# Notebook: a nanobody against an iron-only hydrogenase system regulator

The target is the iron-only hydrogenase system regulator from unclassified Eubacteriales; the sequence shown may be one domain of it.

Target sequence: MQKMIIAVKLNERKENSAKFQEVISNYGDIIKFRVGISGEEQKGLIMLCAEAENKVINNLTDDLKLINELSMNIMEAPV

Starting nanobody, numbered straight along the chain: EVQLVESGGGLVQAGGSLRLSCVASGISISGHPLAWYRQPPGNERDWVATIVQTRLIYADSVKGRFTVSRDNAKNTLYLQMNSLEPEDTATYYCWDYRTRIWGQGTLVTVSS

Modelled complex:
Amino acid sequence: MQKMIIAVKLNERKENSAKFQEVISNYGDIIKFRVGISGEEQKGLIMLCAEAENKVINNLTDDLKLINELSMNIMEAPV
Amino acid sequence: EVQLVESGGGLVQAGGSLRLSCVASGISISGHPLAWYRQPPGNERDWVATIVQTRLIYADSVKGRFTVSRDNAKNTLYLQMNSLEPEDTATYYCWDYRTRIWGQGTLVTVSS
Repeated sequence: MQKMIIAVKLNERKENSAKFQEVISNYGDIIKFRVGISGEEQKGLIMLCAEAENKVINNLTDDLKLINELSMNIMEAPV
Repeated sequence: EVQLVESGGGLVQAGGSLRLSCVASGISISGHPLAWYRQPPGNERDWVATIVQTRLIYADSVKGRFTVSRDNAKNTLYLQMNSLEPEDTATYYCWDYRTRIWGQGTLVTVSS
């Protein structure tokens, strides 16, 4: 069981935002925390805190990587 | 009042199969991310598998031999264990990510 911070930068076009919401919804109970920072025009920074085993978190991040115009950084949360 | 109860453990020969059940009471586990863990004798609890929605995610040591499934009508999580090895000997626990509740465990012993 690990706690991970996932920083996502997303072009907030409607299709990208919809795909992002779908992925997040599928992992809802594993994602403990979500904070969005509105960017100017079509760009957003979203911080997620997820708690699960590494392979489970890798499935979440692999699904996110399929979204166009998304970049991501991942770090272990201090525990 | 909310409980997870594992069953189906026992003694089995290497190469054999068992199916474990985890029955929830006091809450519906439909839609919950759920996991199986195991604790070998004298060791720490190890992750075995997780189900998230329809995604099945396995530890490398069990991939291809174990299968997780869910029956929402019976409020039950299953673990089908095939091609069992002595290293699979452990107490098996179910875990619910939403409620953060453990089951009591069911012992599996695999003899050579």

Nothing here was measured in a laboratory: the structures are modelled, and each effect is called from how a structure prediction model rates the interface.

## CDR3, position 99

The first step is the single substitution T99N in CDR3. In comparison to the running best, here the starting design, the binder carrying T99N shows a predicted loss of affinity for the target. Binder Thr99 makes no steady contact with the target, and neither does Asn99. The contacts therefore don't explain the result. Asparagine is larger and more polar than threonine, but nothing at the modelled interface shows why that should matter. Thr99 stays.

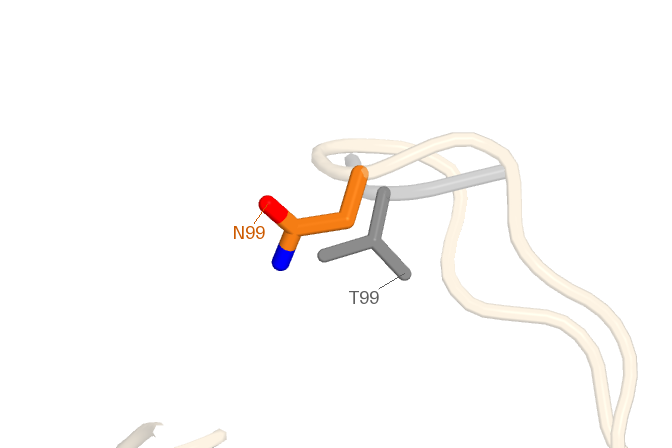
Close-up of T99N, with the old side chain in gray and the new one in orange; target residues are blue in these views, but none is close enough to be drawn. Only one of the repeated predictions is pictured each time, with dashes for its possible hydrogen bonds; the text counts only contacts that most of the models share.

## CDR2 and the loops beside it

The next step combines H32N in CDR1, I57N and Y58E in CDR2, and R98N in CDR3. Introduced into this binder, the four together are predicted to be a large setback for binding. In the running best, His32 only grazes target Asp29, while Ile57 lies against target Lys55, Val56 and Asn59. Tyr58 hydrogen-bonds to target Lys55 through its backbone, and Arg98 forms a salt bridge with target Asp29. The variant has no reliable modelled placement, so its new contacts can't be read. Losing a greasy side chain at 57 and a positive charge at 98 probably hurts, but the shares can't be separated. The running best is unchanged.

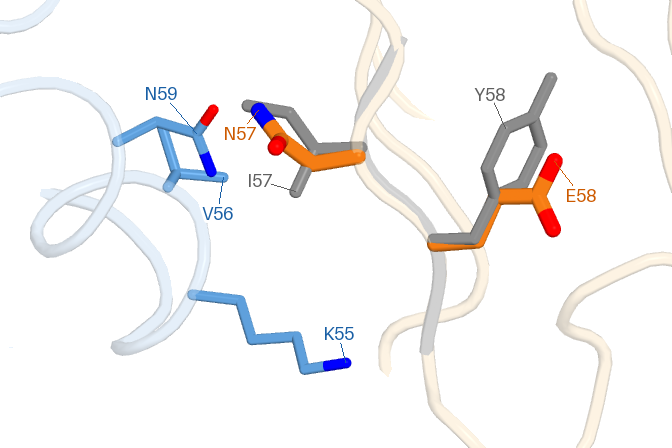
Close-up of I57N and Y58E, laid onto the earlier design's pose, with target Lys55, Val56 and Asn59.

This step carries T50V, I57Q and Y58D in CDR2 with Y97P in CDR3. With these four in place, the target is predicted to be engaged far worse than by the running best. Thr50 normally touches target Val56, and Tyr97 covers target Met1, Ile30 and Ala52. Ile57 and Tyr58 have the roles just described. Again the model gives no dependable docking from which to read replacements. Proline lacks tyrosine's broad aromatic ring, a likely loss at 97, though any of the four may be responsible. None is carried forward.

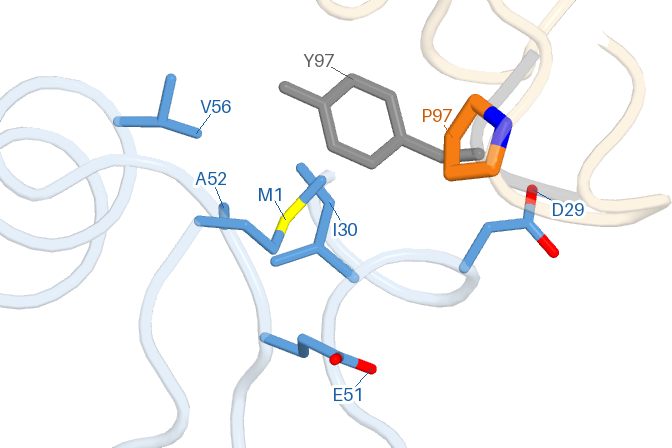
Close-up of Y97P, laid onto the earlier design's pose, with target Met1, Asp29, Ile30, Glu51, Ala52 and Val56.

Four CDR2 positions change at once: Q53L, R55Y, I57Y and Y58W. Scored the combined variant; predicted verdict: strongly detrimental. Before the change, Gln53 rests on target Asn26, and Arg55 hydrogen-bonds to target Asn59 and forms a salt bridge with target Asp63. The altered loop can't be placed with confidence. Tyrosine at 55 has no positive charge to offer Asp63, which is one probable cost; the bulkier rings at 57 and 58 are confounded with it. The starting design remains the running best.

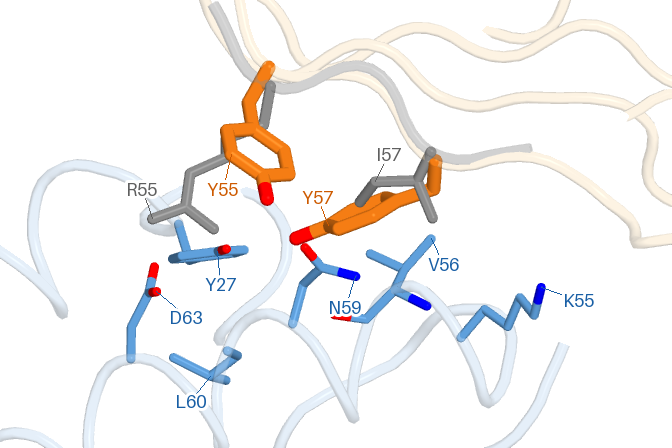
Close-up of I57Y and R55Y, laid onto the earlier design's pose, with target Tyr27, Lys55, Val56, Asn59, Leu60 and Asp63.

Now Q53A alone. In comparison to the running best, the binder carrying Q53A shows no real change in predicted affinity for the target. Gln53 sits in CDR2 against target Asn26, and the much smaller Ala53 still touches that residue. The likely reading is that the outer part of the glutamine side chain contributes little here. Gln53 is kept.

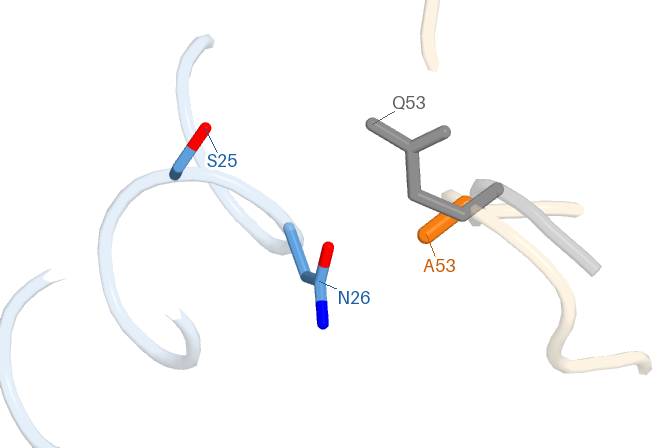
Close-up of Q53A, with target Ser25 and Asn26.

The next substitution is T50V, tested by itself. Introduced into this binder, T50V is predicted to be a large setback for binding. Thr50 lies against target Val56, and valine, similar in size and more hydrophobic, might be expected to suit that neighbor. Instead, the confident modelled placement disappears. What valine lacks is threonine's hydroxyl group, but no recorded contact uses it, so the contacts leave this result unexplained. Thr50 stays in the running best.

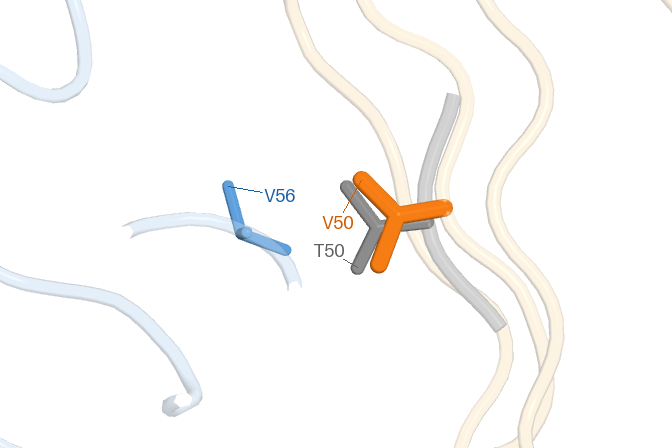
Close-up of T50V, with target Val56.

Attention moves to CDR3 with R98Y. With R98Y in place, the target is predicted to be engaged worse than by the running best. Arg98 both touches target Asp29 and forms a salt bridge with it. Tyr98 keeps the touch but not the salt bridge. Loss of the positive charge beside an acidic residue is the probable reason, since an aromatic ring can't replace that attraction. Arg98 is retained.

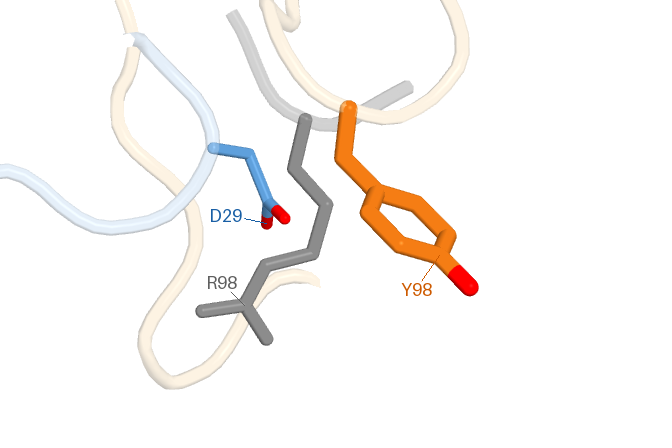
Close-up of R98Y, with target Asp29.

Back in CDR2, the substitution is Q53E. Scored the Q53E variant; predicted verdict: detrimental. Glu53 still rests on target Asn26, just as Gln53 does, so the contact survives while the prediction worsens. The new feature is a negative charge, and no positively charged partner appears for it; that unpaired charge is a plausible cost. Position 53 keeps its glutamine.

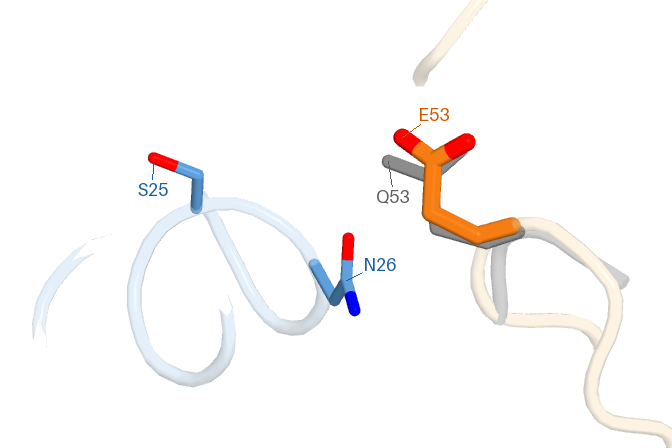
Close-up of Q53E, with target Ser25 and Asn26.

This step joins G31I in CDR1, R55T and Y58H in CDR2, and R100K in CDR3. In comparison to the running best, the binder carrying all four shows a large predicted loss of affinity for the target. Gly31 makes only a marginal contact with target Asp29. Arg55 pairs with target Asp63, and Arg100 forms a salt bridge with target Glu51 despite lying close to the like-charged target Lys32. The modelled pose is no longer trustworthy. Threonine at 55 is short and uncharged, so losing the pairing with Asp63 may contribute; the group doesn't isolate it. The running best stands.

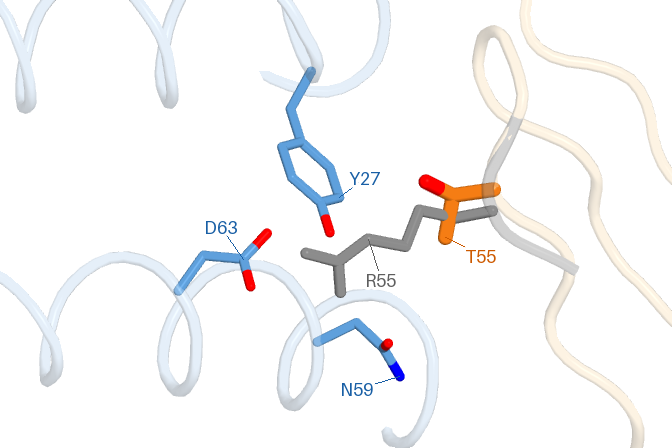
Close-up of R55T, laid onto the earlier design's pose, with target Tyr27, Asn59 and Asp63.

Another CDR2 group follows: T50D, Q53E, R55I and Y58F. Introduced into this binder, the set is predicted to be a large setback for binding. It places a negative charge where Thr50 meets target Val56, and removes the positive charge that Arg55 directs toward target Asp63. No firm placement of the variant emerges. These charge changes are likely to be unfavorable, but their separate effects are unknown. Tyr58 is a further caution: its hydrogen bond to target Lys55 comes from the backbone, so a changed side chain doesn't directly remove the bonding group. Nothing is carried forward.

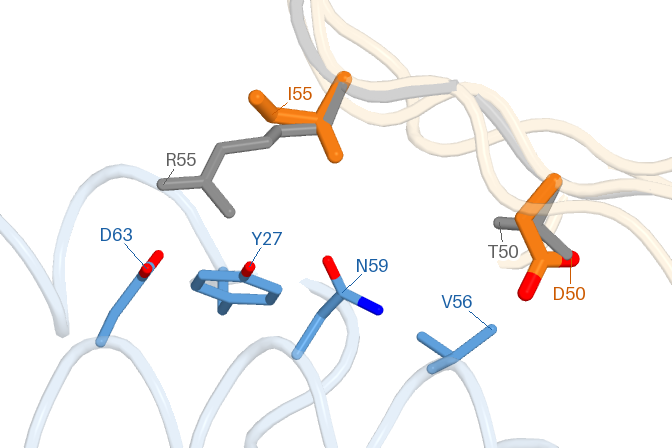
Close-up of R55I and T50D, laid onto the earlier design's pose, with target Tyr27, Val56, Asn59 and Asp63.

Position 53 is tried once more, as Q53V. With Q53V in place, the target is predicted to be engaged better than by the running best. Val53 still rests on target Asn26 and adds a hydrogen bond between its own backbone and that of Asn26. Nearby, binder Thr54 now touches Asn26 too, while binder Lys63 comes close to the like-charged target Lys55. Valine's compact, uncharged side chain probably suits this neighbor. Val53 is carried forward, making this the new running best.

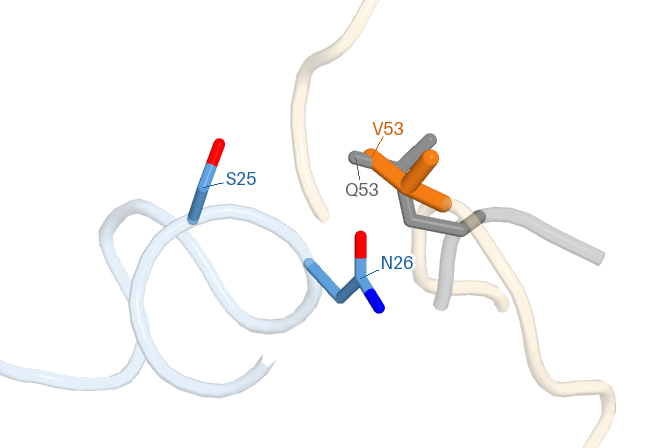
Close-up of Q53V, with target Ser25 and Asn26.

## CDR3 position 97 and CDR1 position 33

Y97F is the next step, in CDR3. Scored the Y97F variant; predicted verdict: inconsequential. In the running best, Tyr97 covers target Ile30 and Ala52, and its backbone hydrogen-bonds to target Lys32. Phe97 covers Met1, Ile30 and Ala52, without the recorded backbone bond. The two differ by one hydroxyl group, so the shared aromatic ring probably does most of the work. Tyr97 remains.

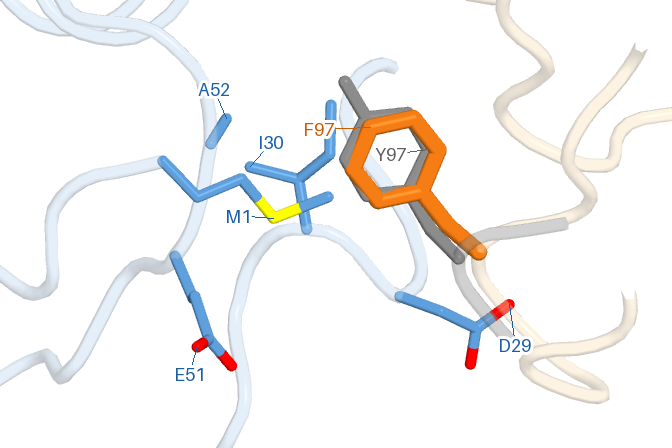
Close-up of Y97F, with target Met1, Asp29, Ile30, Glu51 and Ala52.

This step combines P33L in CDR1, V52I and T54R in CDR2, and Y97Q in CDR3. In comparison to the running best, the binder carrying these four shows no real change in predicted affinity for the target. Leu33 keeps proline's contacts with target Asp29 and Ile30 and adds a backbone hydrogen bond to Asp29. Ile52 still touches target Tyr27. Gln97 touches Asp29 and Ile30, and its side chain hydrogen-bonds to the backbone of target Glu51. Against that, Arg54 has only marginal contact with target Glu22 and Asn26, Val53 loses its contacts with Asn26, and Trp47 loses Val56. Gains and losses may offset each other, but no single effect can be extracted. The group isn't carried forward.

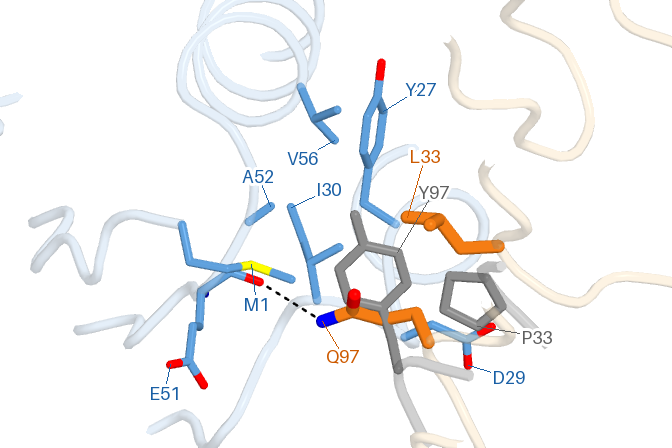
Close-up of Y97Q and P33L, with target Met1, Tyr27, Asp29, Ile30, Glu51, Ala52 and Val56.

P33I changes the same CDR1 position alone. Introduced into this binder, P33I is predicted to be an improvement for binding. Pro33 touches target Asp29 and Ile30; Ile33 touches both, reaches target Tyr27, and hydrogen-bonds to Asp29 through its backbone. Some contacts disappear elsewhere: Val53's backbone bond to Asn26, Thr54's touch on Asn26, and Tyr97's backbone bond to Lys32. The added hydrophobic contact at 33 probably outweighs them. Ile33 joins the running best.

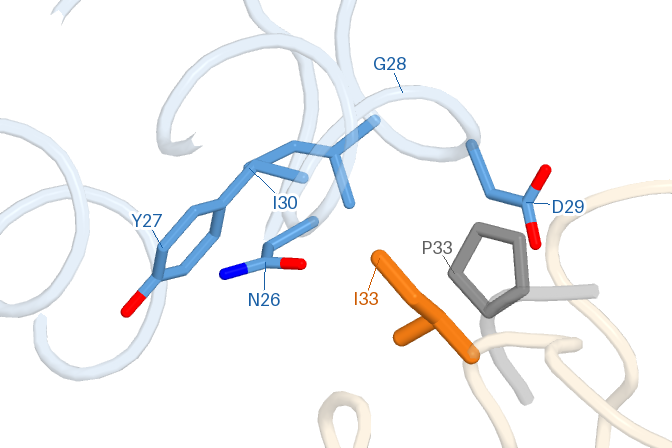
Close-up of P33I, with target Asn26, Tyr27, Gly28, Asp29 and Ile30.

In CDR3, the substitution is Y97D. With Y97D in place, the target is predicted to be engaged worse than by the running best. Tyr97 now covers target Met1, Asp29, Ile30 and Ala52. Asp97 gives up all of that for a salt bridge with target Lys32. A small, charged side chain is probably a poor substitute for an aromatic ring on this largely hydrophobic patch, even with a charged partner available. Tyr97 stays.

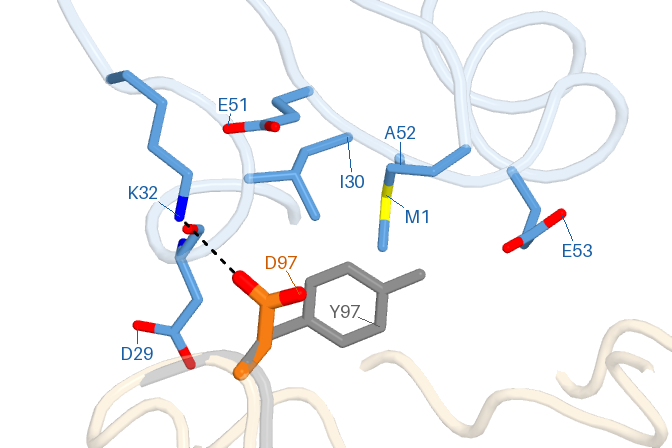
Close-up of Y97D, with target Met1, Asp29, Ile30, Lys32, Glu51, Ala52 and Glu53.

Four positions move together: I33T in CDR1, V53Q and R55K in CDR2, and Y97F in CDR3. Scored the combined variant; predicted verdict: beneficial. Thr33 keeps the backbone hydrogen bond to target Asp29 but loses isoleucine's contacts with Tyr27 and Ile30. Gln53 still touches Asn26. Lys55 keeps the salt bridge with Asp63, trading its contact with Asn59 for a hydrogen bond to Tyr27. Phe97 holds all four of tyrosine's neighbors, although binder Tyr37 loses its packing on target Glu53. Preserved charge at 55 and aromaticity at 97 fit the result, but the gain belongs to the group. All four are carried forward as the new running best.

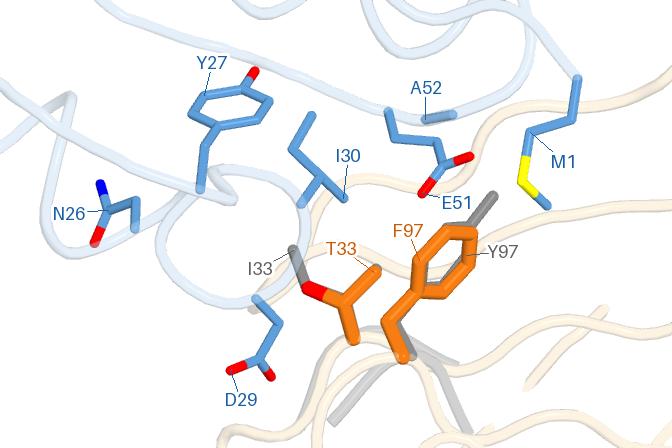
Close-up of Y97F and I33T, with target Met1, Asn26, Tyr27, Asp29, Ile30, Glu51 and Ala52.

## Position 50 and the charged contacts

T50K returns to the CDR2 residue facing target Val56. In comparison to the running best, the binder carrying T50K shows a large predicted loss of affinity for the target. The variant has no settled modelled pose, so lysine's own contacts are unknown. Its long, positively charged side chain is probably ill suited to a place where threonine meets a hydrophobic valine. Thr50 is kept.

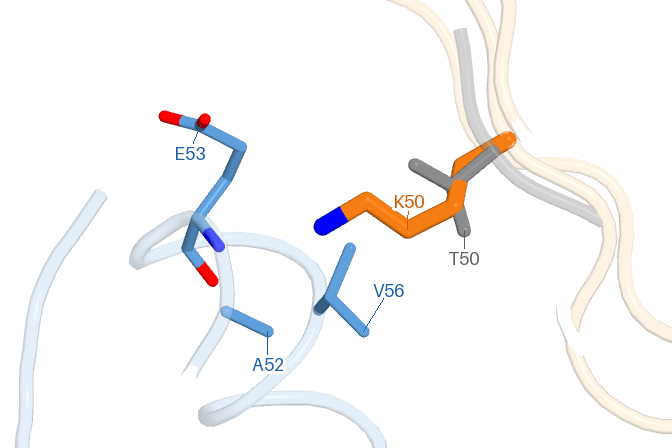
Close-up of T50K, laid onto the earlier design's pose, with target Ala52, Glu53 and Val56.

This step brings together T50V and K55E in CDR2 with F97D and R100S in CDR3. Introduced into this binder, the four are predicted to be a large setback for binding. Lys55 and Arg100 pair with target Asp63 and Glu51, while Phe97 covers Met1, Asp29, Ile30 and Ala52. The model can't settle on a placement for the variant. K55E sets a negative charge toward an acidic partner, a likely source of repulsion, but the other three changes prevent a separate verdict. The running best is unchanged.

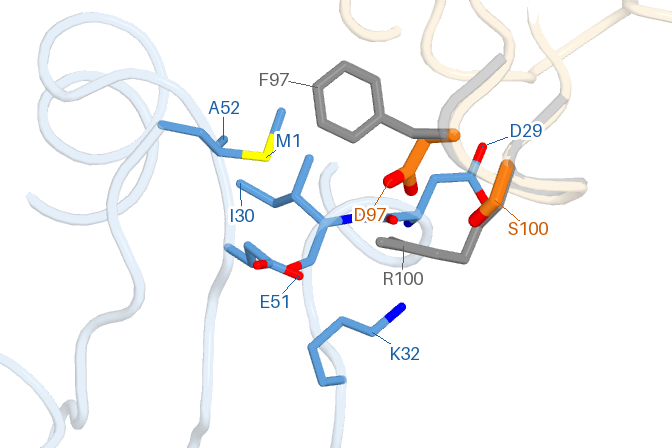
Close-up of F97D and R100S, laid onto the earlier design's pose, with target Met1, Asp29, Ile30, Lys32, Glu51 and Ala52.

The overall best is therefore the binder with Thr33, Gln53, Lys55 and Phe97. It differs from the starting design by P33T, R55K and Y97F, since position 53 has returned to glutamine, and it is predicted to bind far better than the start.

Overall best sequence: EVQLVESGGGLVQAGGSLRLSCVASGISISGHTLAWYRQPPGNERDWVATIVQTKLIYADSVKGRFTVSRDNAKNTLYLQMNSLEPEDTATYYCWDFRTRIWGQGTLVTVSS

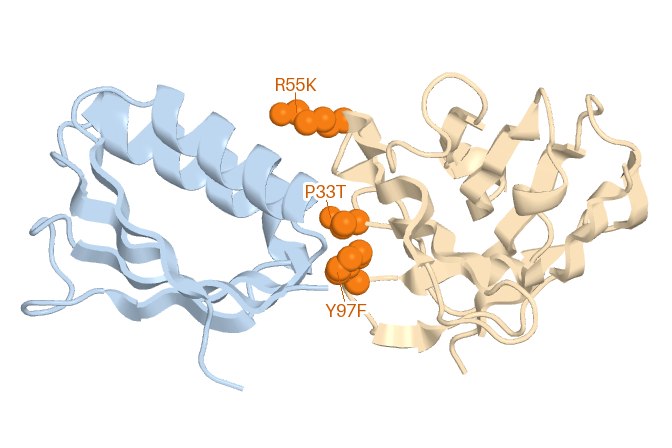
The whole final complex, with the target in pale blue, the binder in pale orange, and the side chains that differ from the start as orange spheres.

## What this target wants from a binder

The predictions favor an aromatic side chain at 97, over target Met1, Ile30 and Ala52. Tyrosine and phenylalanine are interchangeable when tested alone, whereas aspartate is worse. Glutamine appears in a neutral group, so the ring isn't shown to be indispensable.

Positive charge is favored opposite the target's acidic residues. Arg98 facing Asp29 has the clearest support, because tyrosine alone weakens the prediction. At 55, arginine and lysine both pair with Asp63, while every uncharged or negative replacement sits in a group that fares far worse. Arg100 pairs with Glu51, but its replacements are never isolated.

Threonine is strongly favored at 50: valine and lysine each fail badly alone in the predictions, and valine's failure remains unexplained. At 33, isoleucine improves on proline, and threonine belongs to a favorable group; both make a backbone hydrogen bond to Asp29. Position 53 is more forgiving of small or uncharged side chains, but glutamate is best avoided.

Ile57 covers Lys55, Val56 and Asn59, and Tyr58 offers a backbone hydrogen bond to Lys55. Keeping both is prudent, though their replacements were tested only in groups. Thr99 also deserves caution: a residue without a steady contact can still matter to the prediction.